User: The target is an AraC-type arabinose-binding/dimerisation domain-containing protein, possibly just one domain of it. What site does this 63-residue minibinder occupy?

Target: MTADGDDATEHDGDLPLPRTLCDTAALAAIEDAPAGALWRLAEPGRQLDANVVRLPPGRRVDTHREPDLDVLLLVLAGEGSLTAPDGTQSLRAGTLIWLPHGSTRSLAAGDEGLTYLTAHRRRPGLRITSPGAASPSDGPSRQR

Starting binder: MSKLKEYTADYEFSNELSDYVITIYLDGKPVARYSTTNKKDLKSNILTWEDEDGEPQEVLLRK

Co-folded model of the target and the binder:
């Protein structure tokens, strides 16, 4: 009798597992949601960032240029417009927009407001030190 | 006169992404960008990182 158990898979509790992150339809249905992120991807070790963002009725994202990130923007609910140097286009639920790095654009929410999902690569991390934080040494540079 | 590298940094809020973007400049030219959603990161005045050569660098964050 030949056993196939020699290739038993090692299992531990730190295995990367797919999971549900949020219900975007429920987020988009929140009444009177404030401007800003309703949800953010916060998984440790992630290679992507993602946000669900609300722009209340009449709110704008002023003209800006994103030099580094390609961004996918998916409209989840509401209406609005995207303006670039070549013109203005309407946004509605289900619109998927390519926002390439280096492009100049603005957004405007319509009378229903605008709720959208963004996805892009994660920027590198930065170490931040408070002034006056405790240090092992206050002296001049040390010899080895 | 010394020809030291001069790093500066500032930040701005991205209303599109709903996060803060910190830009590092070398001699006035942007060389790196970082994001944070934590506003307390902006109250620190000193940022540290490893540059492309692996050398630790510090810069003062300004509004």
């Amino acid at each position: 009798m030949t056993a196939d158990g020699d290739d038993a898979t090692e299992h531990d509790g730190d295995l990367p597992l797919p999971r549900t992150l949020c219900d975007t339809a429920a987020l988009a249905a929140i009444e009177d949601a404030p401007a800003g992120a309703l949800w953010r991807l916060a998984e440790p070790g992630r290679q992507l960032d993602a946000n669900v963002v609300r722009l209340p009725p009449g709110r704008r994202v002023d003209t800006h240029r994103e030099p580094d990130l390609d961004v996918l923007l998916l409209v989840l609910a509401g209406e609005g417009s995207l303006t670039a140097p070549d013109g203005t286009q309407s946004l509605r639920a289900g619109t998927l927009i390519w926002l390439p790095h280096g492009s100049t654009r603005s957004l405007a929410a319509g009378d229903e407001g605008l709720t959208y999902l963004t996805a892009h690569r994660r920027r590198p991390g930065l170490r931040i030190t408070s002034p006056g934080a405790a240090s092992p040494s206050d002296g001049p540079s040390r010899q080895r | 006169m010394s020809k030291l590298k001069e790093y500066t940094a500032d930040y701005e809020f991205s209303n599109e992404l709903s996060d803060y973007v910190i830009t590092i400049y070398l001699d006035g030219k942007p060389v790196a960008r970082y994001s944070t959603t934590n506003k307390k990161d902006l109250k620190s005045n000193i940022l540290t990182w490893e540059d492309e050569d692996g050398e630790p660098q510090e810069v003062l964050l300004r509004k």

Expert: The site has two main parts. Binder residues 15 to 18 lie against the target's strands, with Glu16 reaching target His64 and Arg105, and Leu17 resting on target Thr118 and His120. Further along, binder residues 46 to 48 pair as a strand with target Arg127 to Thr129. All structures here, and all gains, losses and ties, are computational estimates rather than measurements.

User: The first round changes the binder by Leu17→Ala, Ile22→Leu and Leu47→Tyr. What happens?

Expert: It comes out far behind the start in the prediction. No reliable placement emerges, so only the old contacts offer clues. Alanine probably cannot fill Leu17's space against target Thr118 and His120, while the other substitutions both alter side chains touching target Leu126.

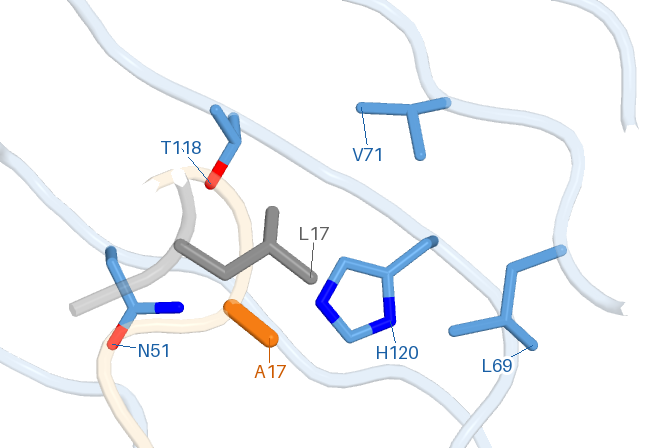
Leu17→Ala near target Asn51, Thr118 and His120, with the old side chain gray, the new one orange and target residues blue. Here and below, any dashes link polar atoms that lie close in one sampled model; only those that persist from model to model count as bonds in the text.

User: What about Glu16→Asp, Arg33→His and Asn45→Asp?

Expert: Predicted affinity decreases sharply, and the binder's position becomes uncertain. Glu16 has a salt bridge to target Arg105 and a hydrogen bond to target His64, which the shorter aspartate may struggle to reach. Replacing Arg33, the partner of target Asp68, or Asn45, beside target Pro131, could also contribute.

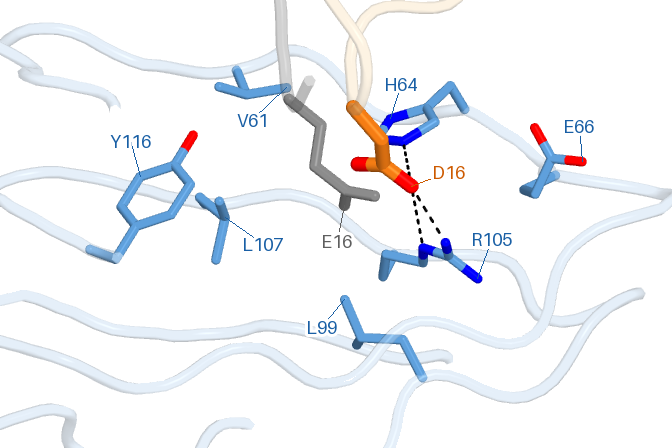
Glu16→Asp with target His64, Arg105 and Tyr116.

User: And Arg33→Tyr, Thr48→Ile and Trp49→Tyr?

Expert: The modelled interface improves, and all three enter the running best. Binder Tyr33 gives up arginine's salt bridge but lies against target Pro67, Asp68 and Arg123. Ile48 keeps the backbone hydrogen bond to target Arg127 and adds packing there, while Tyr49 has no lasting contact. The added packing may explain the gain, though no substitution is isolated.

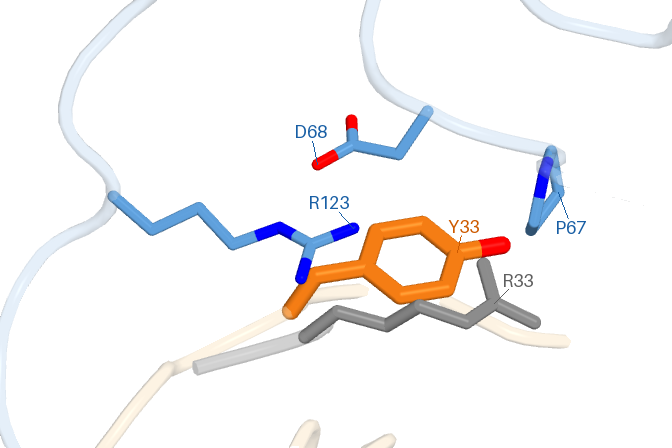
Arg33→Tyr beside target Pro67, Asp68 and Arg123.

User: How do Asn15→Leu, Asn45→Gly and Pro56→Asp fare on that design?

Expert: This variant is predicted to bind worse and is dropped. Binder Leu15 adds target Leu55 to the existing Val61 contact, and Asp56 gains a salt bridge to target Arg127, so the contacts do not explain the loss. Gly45 only grazes target Thr129, but might loosen its own loop.

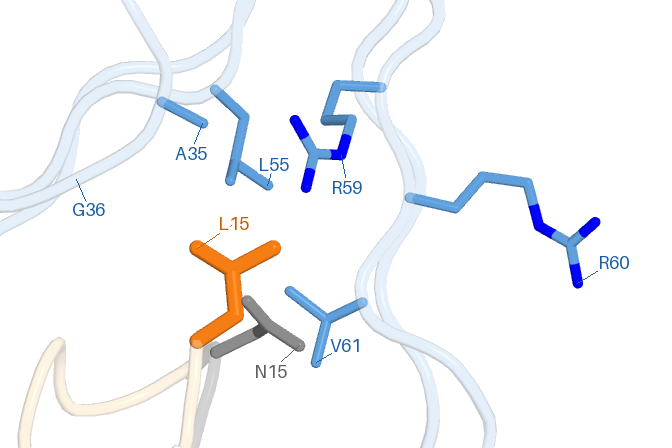
Asn15→Leu near target Leu55 and Val61.

User: What follows from Glu16→His, Ser18→Trp and Ile48→Leu?

Expert: The modelled interface deteriorates badly. Binder His16 keeps the backbone bond to target Tyr116 but loses the bond to His64 and the salt bridge to Arg105. Trp18 reaches target Ala35 and Val53, yet sacrifices serine's side-chain hydrogen bonds to target Ala37 and Arg40. Leu48 preserves isoleucine's contacts, so the lost polar interactions seem the likelier cause.

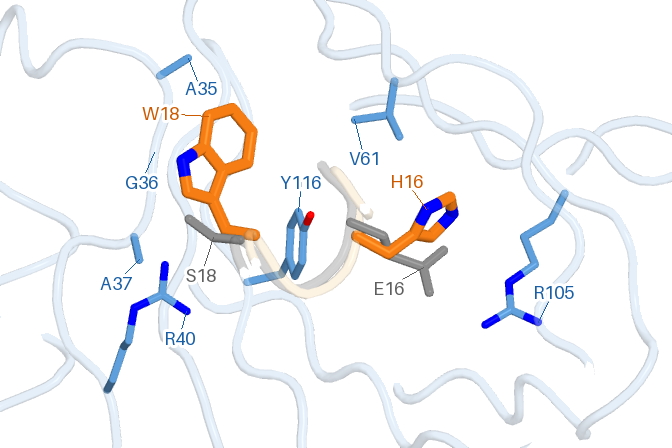
Glu16→His and Ser18→Trp with target Ala37, Arg40, Arg105 and Tyr116.

User: Suppose the substitutions are Glu16→Val, Thr36→Arg and Glu50→Asn.

Expert: Predicted binding is far worse, with no dependable arrangement of the complex. Valine cannot reproduce glutamate's polar links to target His64 and Arg105. Binder Thr36 and Glu50 only brush the target beforehand, which points tentatively to position 16.

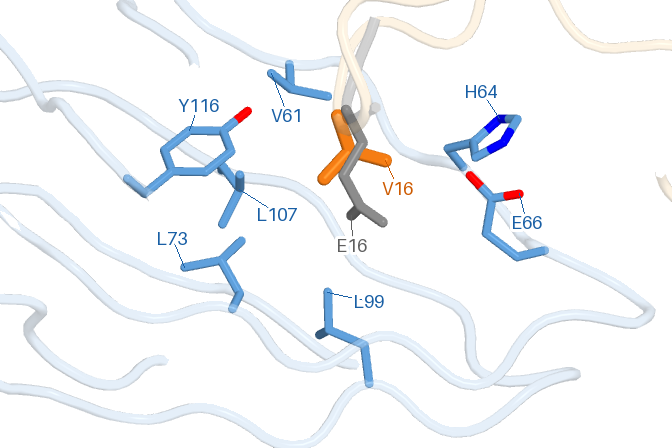
Glu16→Val among target Val61, His64 and Tyr116.

User: How about Leu17→His, Tyr33→Arg and Thr37→Asp?

Expert: They come out behind the running best in the prediction. Binder His17 hydrogen-bonds to target Thr118 but loses leucine's contact with His120 and backbone bond to Asn51. Arg33 restores the salt bridge to target Asp68, and Asp37 makes one with target Arg40. These charge pairs apparently do not offset what leucine and tyrosine provide.

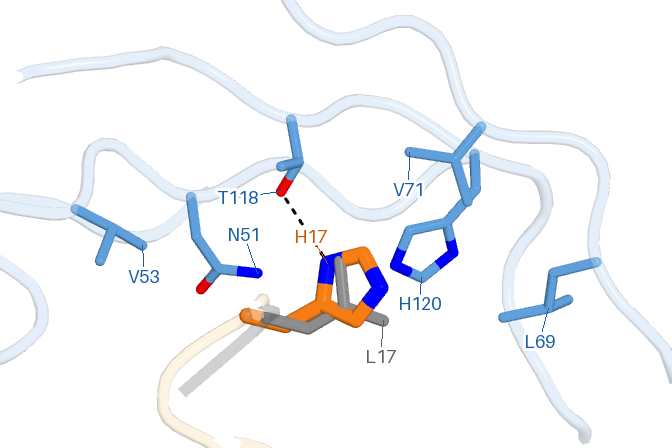
Leu17→His with target Asn51, Val71, Thr118 and His120.

User: What do Ser18→Trp, Ser35→Glu and Asp41→Met do?

Expert: Predicted affinity decreases. Tryptophan again removes serine's side-chain bonds to target Ala37 and Arg40. Binder Glu35 loses hydrogen bonds to target Arg123 and Pro124 and brings negative charge near target Asp49. Either change could outweigh the extra contact that Met41 makes with target Leu126.

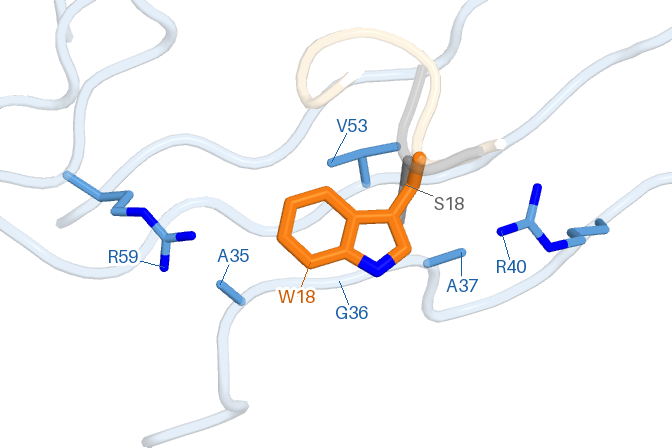
Ser18→Trp beside target Ala35, Gly36, Ala37, Arg40 and Val53.

User: And a round with Tyr34→Asp, Ser35→Thr and Ser44→Asn?

Expert: It falls far behind in the prediction, and the binder shifts. Asp34 leaves target Pro124 and pairs with target Arg122, close to the like-charged Asp49. Thr35 bonds to target Asp49 instead of Arg123, and Asn44 loses serine's bond to the backbone of target Thr129. Removing the aromatic ring may help unseat this region.

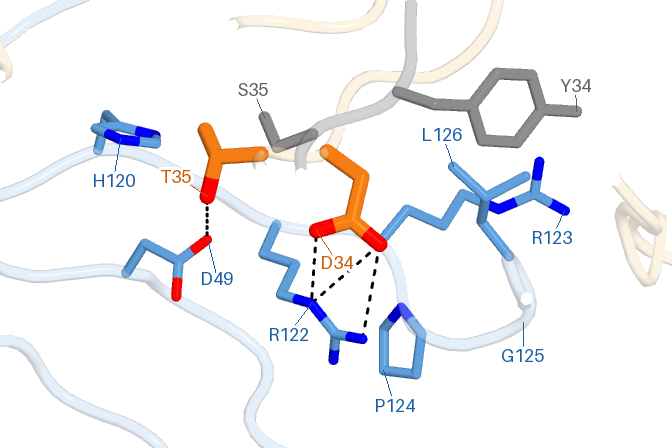
Tyr34→Asp and Ser35→Thr with target Asp49, Arg122, Arg123 and Leu126.

User: What is the result of Asn15→Glu, Glu16→Gln and Thr37→Asp?

Expert: The design is predicted to bind much worse. Binder Glu15 still touches target Val61, and Asp37 gains its salt bridge to target Arg40. Gln16, however, has a hydrogen bond to target Arg105 in place of the salt bridge, and loses target His64. Since glutamine is about glutamate's size, this suggests that the charge matters.

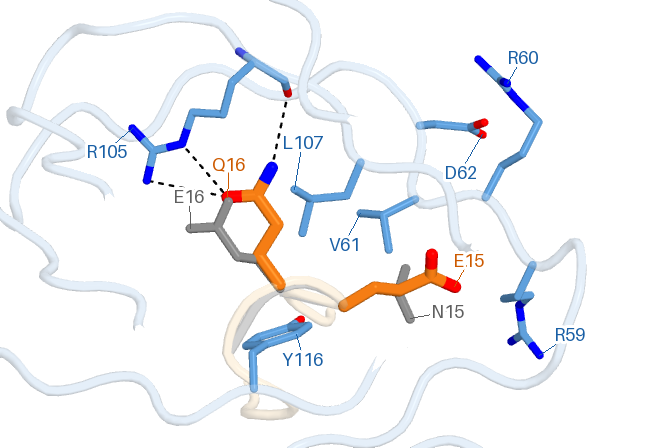
Glu16→Gln and Asn15→Glu near target Val61, Arg105 and Tyr116.

User: Where do Glu16→Asn, Leu17→Val and Asp19→Tyr land?

Expert: Far behind in the prediction, without a trustworthy placement. Two neighbouring side chains shorten, plausibly costing both the charge pair with target Arg105 and the fit against target Thr118 and His120. Binder Asp19 only skims target Arg40, and tyrosine's effect there is unclear.

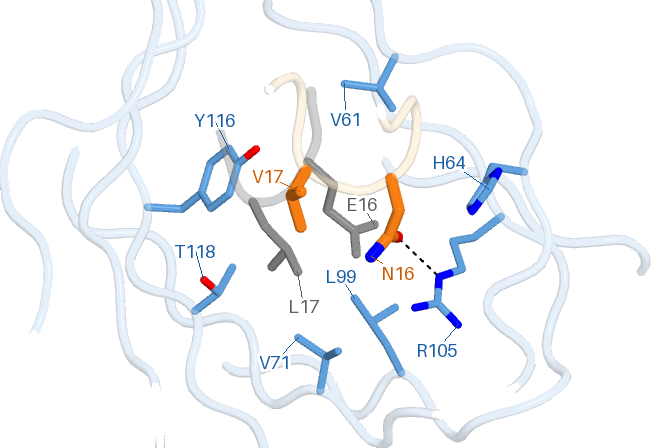
Glu16→Asn and Leu17→Val with target His64, Arg105 and Thr118.

User: What about Asp19→Ala, Asp41→His and Ile46→Leu?

Expert: The modelled interface deteriorates greatly, more than the contacts readily explain. Binder Leu46 keeps the backbone bond to target Thr129 but loses the packing, while positions 19 and 41 keep their contacts. Elsewhere, binder Leu17 and Val21 lose touch with target His120 and Arg123, respectively. Isoleucine, branched near the backbone, may support the strand better.

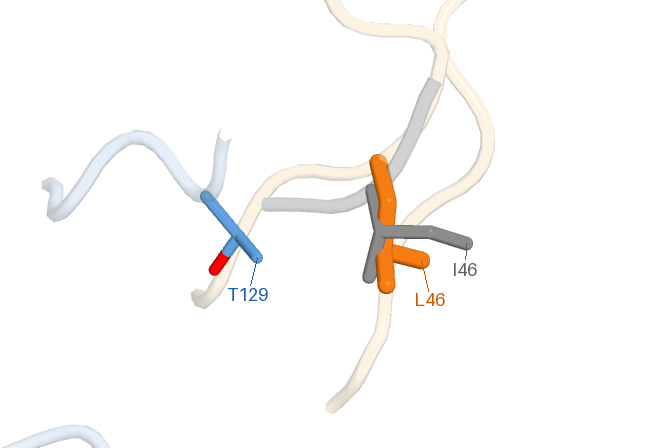
Ile46→Leu beside target Thr129.

User: And Asn15→Leu, Ser18→Asp and Asp41→Phe?

Expert: Predicted affinity decreases steeply, and the model is too uncertain to show new contacts. Aspartate may suit serine's close fit against target Gly36 and Ala37 poorly, or phenylalanine may crowd target Ile128. Leucine's effect beside target Val61 cannot be separated out.

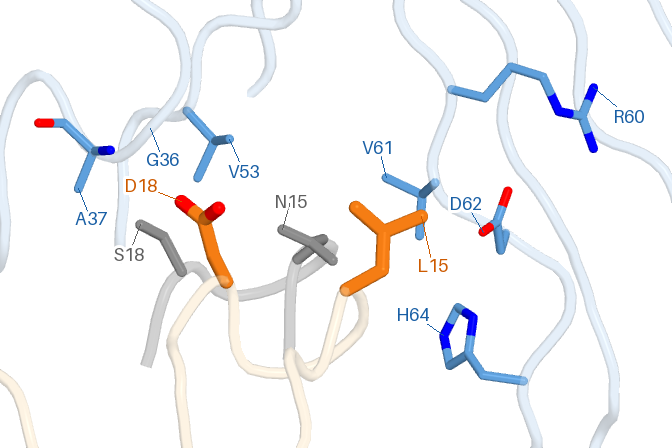
Ser18→Asp and Asn15→Leu, laid onto the earlier design's pose, near target Gly36, Ala37 and Val61.

User: How do Leu17→Asp, Tyr34→Val and Ser35→Asp compare with the running best?

Expert: They are predicted to bind far worse, with no settled binding geometry. Asp17 would put a charge where leucine nestles against target Thr118 and His120, and Val34 removes the ring lying on target Pro124 and Leu126. Both are plausible costs, leaving the effect of Asp35 near target Arg123 unknown.

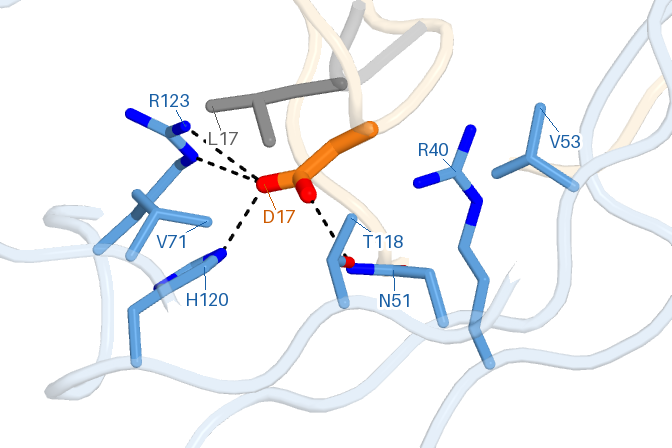
Leu17→Asp among target Asn51, Val71, Thr118 and His120.

User: What happens with Asp10→Thr, Asn15→Leu and Pro56→Asp?

Expert: This set comes out ahead in the prediction and becomes the running best. Binder Leu15 spreads across target Ala35, Leu55, Arg59 and Val61, a largely nonpolar patch where asparagine touches only Val61. Asp56 adds a salt bridge to target Arg127.

The earlier round containing these two substitutions differs only in having Asn45→Gly instead of Asp10→Thr. So the glycine probably hurts, the threonine helps despite having no stable target contact, or both.

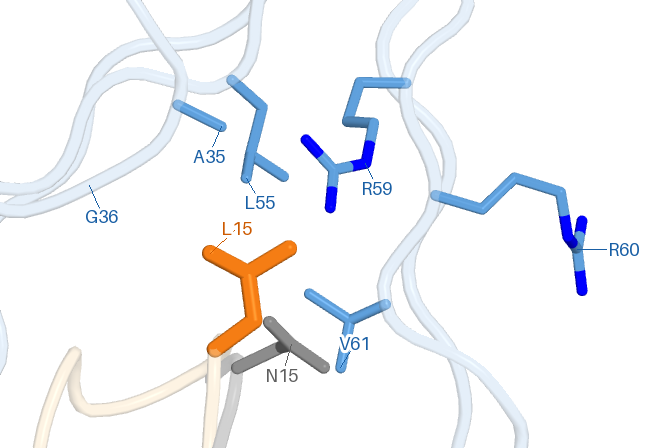
Asn15→Leu with target Ala35, Leu55, Arg59 and Val61.

User: What do Thr37→Asp, Lys39→Glu and Leu47→Ile change?

Expert: Predicted affinity stays about level, so none is carried forward. Binder Asp37 adds the salt bridge to target Arg40, Ile47 touches target Leu126 as leucine does, and position 39 remains off the interface. An extra charge pair need not bring a net gain.

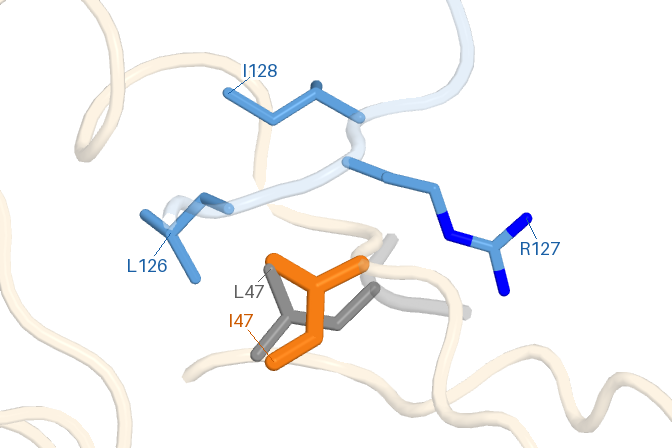
Leu47→Ile near target Leu126, Arg127 and Ile128.

User: And Ser35→Asp, Thr37→Asp and Glu55→Ile?

Expert: Predicted affinity increases, and the running best takes all three. Binder Asp35 turns a hydrogen bond with target Arg123 into a salt bridge, despite nearby target Asp49. Asp37 and the unchanged Asp19 both pair with target Arg40, while Ile55 makes no persistent contact. Matching acids to these arginines plausibly helps, but both new aspartates also appear in losing variants, so the credit stays with the combination.

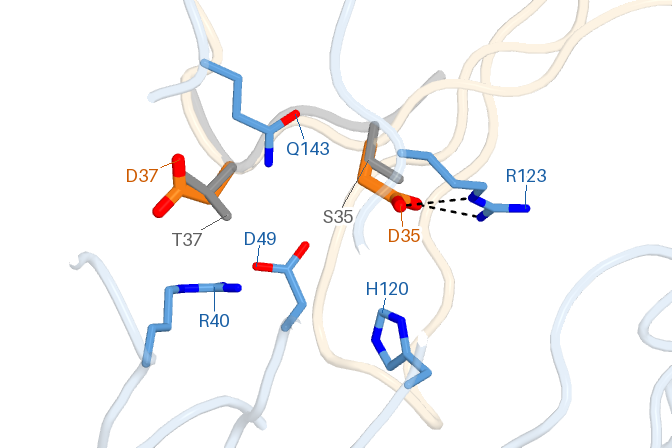
Ser35→Asp and Thr37→Asp with target Arg40, Asp49 and Arg123.

User: How does a round of Leu15→Glu, Leu17→His and Asp19→Glu turn out?

Expert: The modelled interface deteriorates severely. Of leucine's target patch, binder Glu15 retains only Val61. His17 keeps the packing and bonds to target Thr118, but loses the backbone bond to target Asn51. Glu19 leaves target Arg40 for Asn51 and His120. The new hydrogen bonds seem a poor exchange for nonpolar contact and a salt bridge.

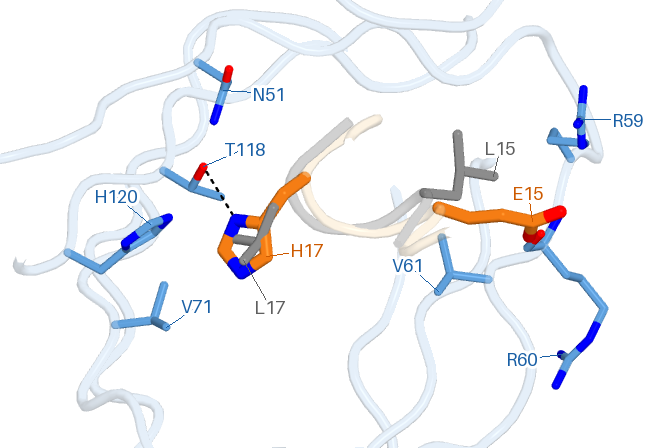
Leu17→His and Leu15→Glu near target Asn51, Val61, Thr118 and His120.

User: What about Leu15→Glu, Leu17→Thr and Ser18→Asp?

Expert: That variant is predicted to bind much worse. Binder Glu15 loses most of leucine's contacts and bonds to the backbone of target Asp62, near its negative charge. Thr17 keeps target Thr118 but loses Asn51, Val71 and His120. Asp18 retains serine's contacts and adds a salt bridge to target Arg40, so losing the leucines is the likelier cause.

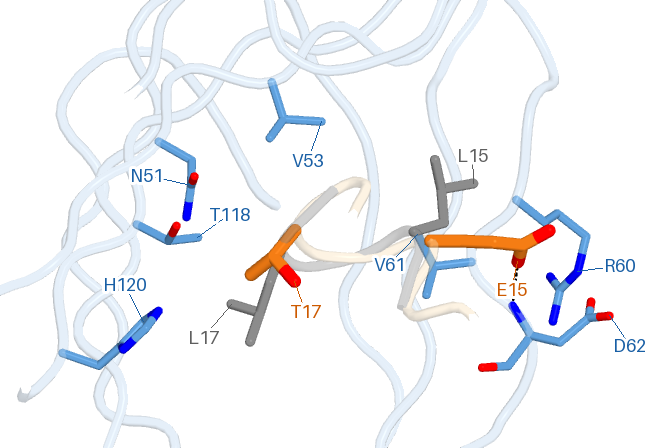
Leu15→Glu and Leu17→Thr with target Val61, Asp62, Thr118 and His120.

User: Which design is best overall?

Expert: It combines Asp10→Thr, Asn15→Leu, Arg33→Tyr, Ser35→Asp, Thr37→Asp, Thr48→Ile, Trp49→Tyr, Glu55→Ile and Pro56→Asp. It comes out far ahead of the start in the prediction, with a confidently modelled interface.

Final binder: MSKLKEYTATYEFSLELSDYVITIYLDGKPVAYYDTDNKKDLKSNILIYEDEDGIDQEVLLRK

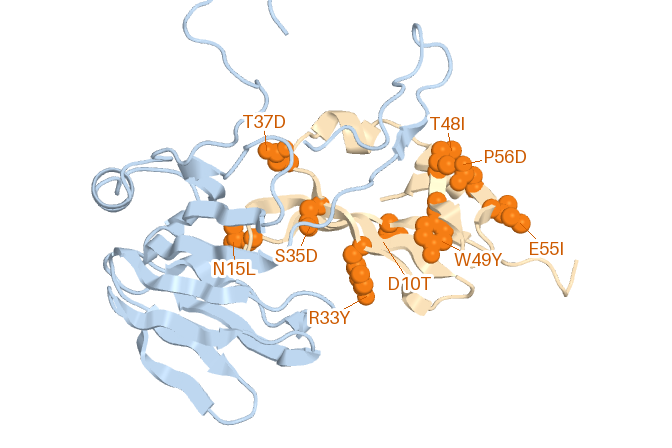
The whole final complex, with the target pale blue, the binder pale orange and side chains that differ from the start as orange spheres.

User: What does this target want from a binder?

Expert: The predictions favor a binder loop with an acid between two nonpolar side chains. Leu15 covers the patch around target Leu55 and Val61, Glu16 engages target His64 and Arg105, and Leu17 fits against target Val71, Thr118 and His120. A small Ser18 follows, bonding to the backbone of target Ala37.

Beyond that loop, they favor aromatic rings at binder positions 33 and 34, against target Pro67 and Pro124, respectively. The binder's nonpolar Ile46, Leu47 and Ile48 strand follows target Leu126 to Thr129, held by backbone hydrogen bonds. Aspartates meet the target's arginines: binder 19 and 37 at Arg40, 35 at Arg123 and 56 at Arg127.

Because substitutions come in groups, each preference is an inference. Still, the predictions argue against shortening or neutralising binder Glu16, making Leu17 smaller or polar, putting glutamate at 15 or tryptophan or aspartate at 18, and removing the ring at 34. No variant making those changes is rescued by a new salt bridge.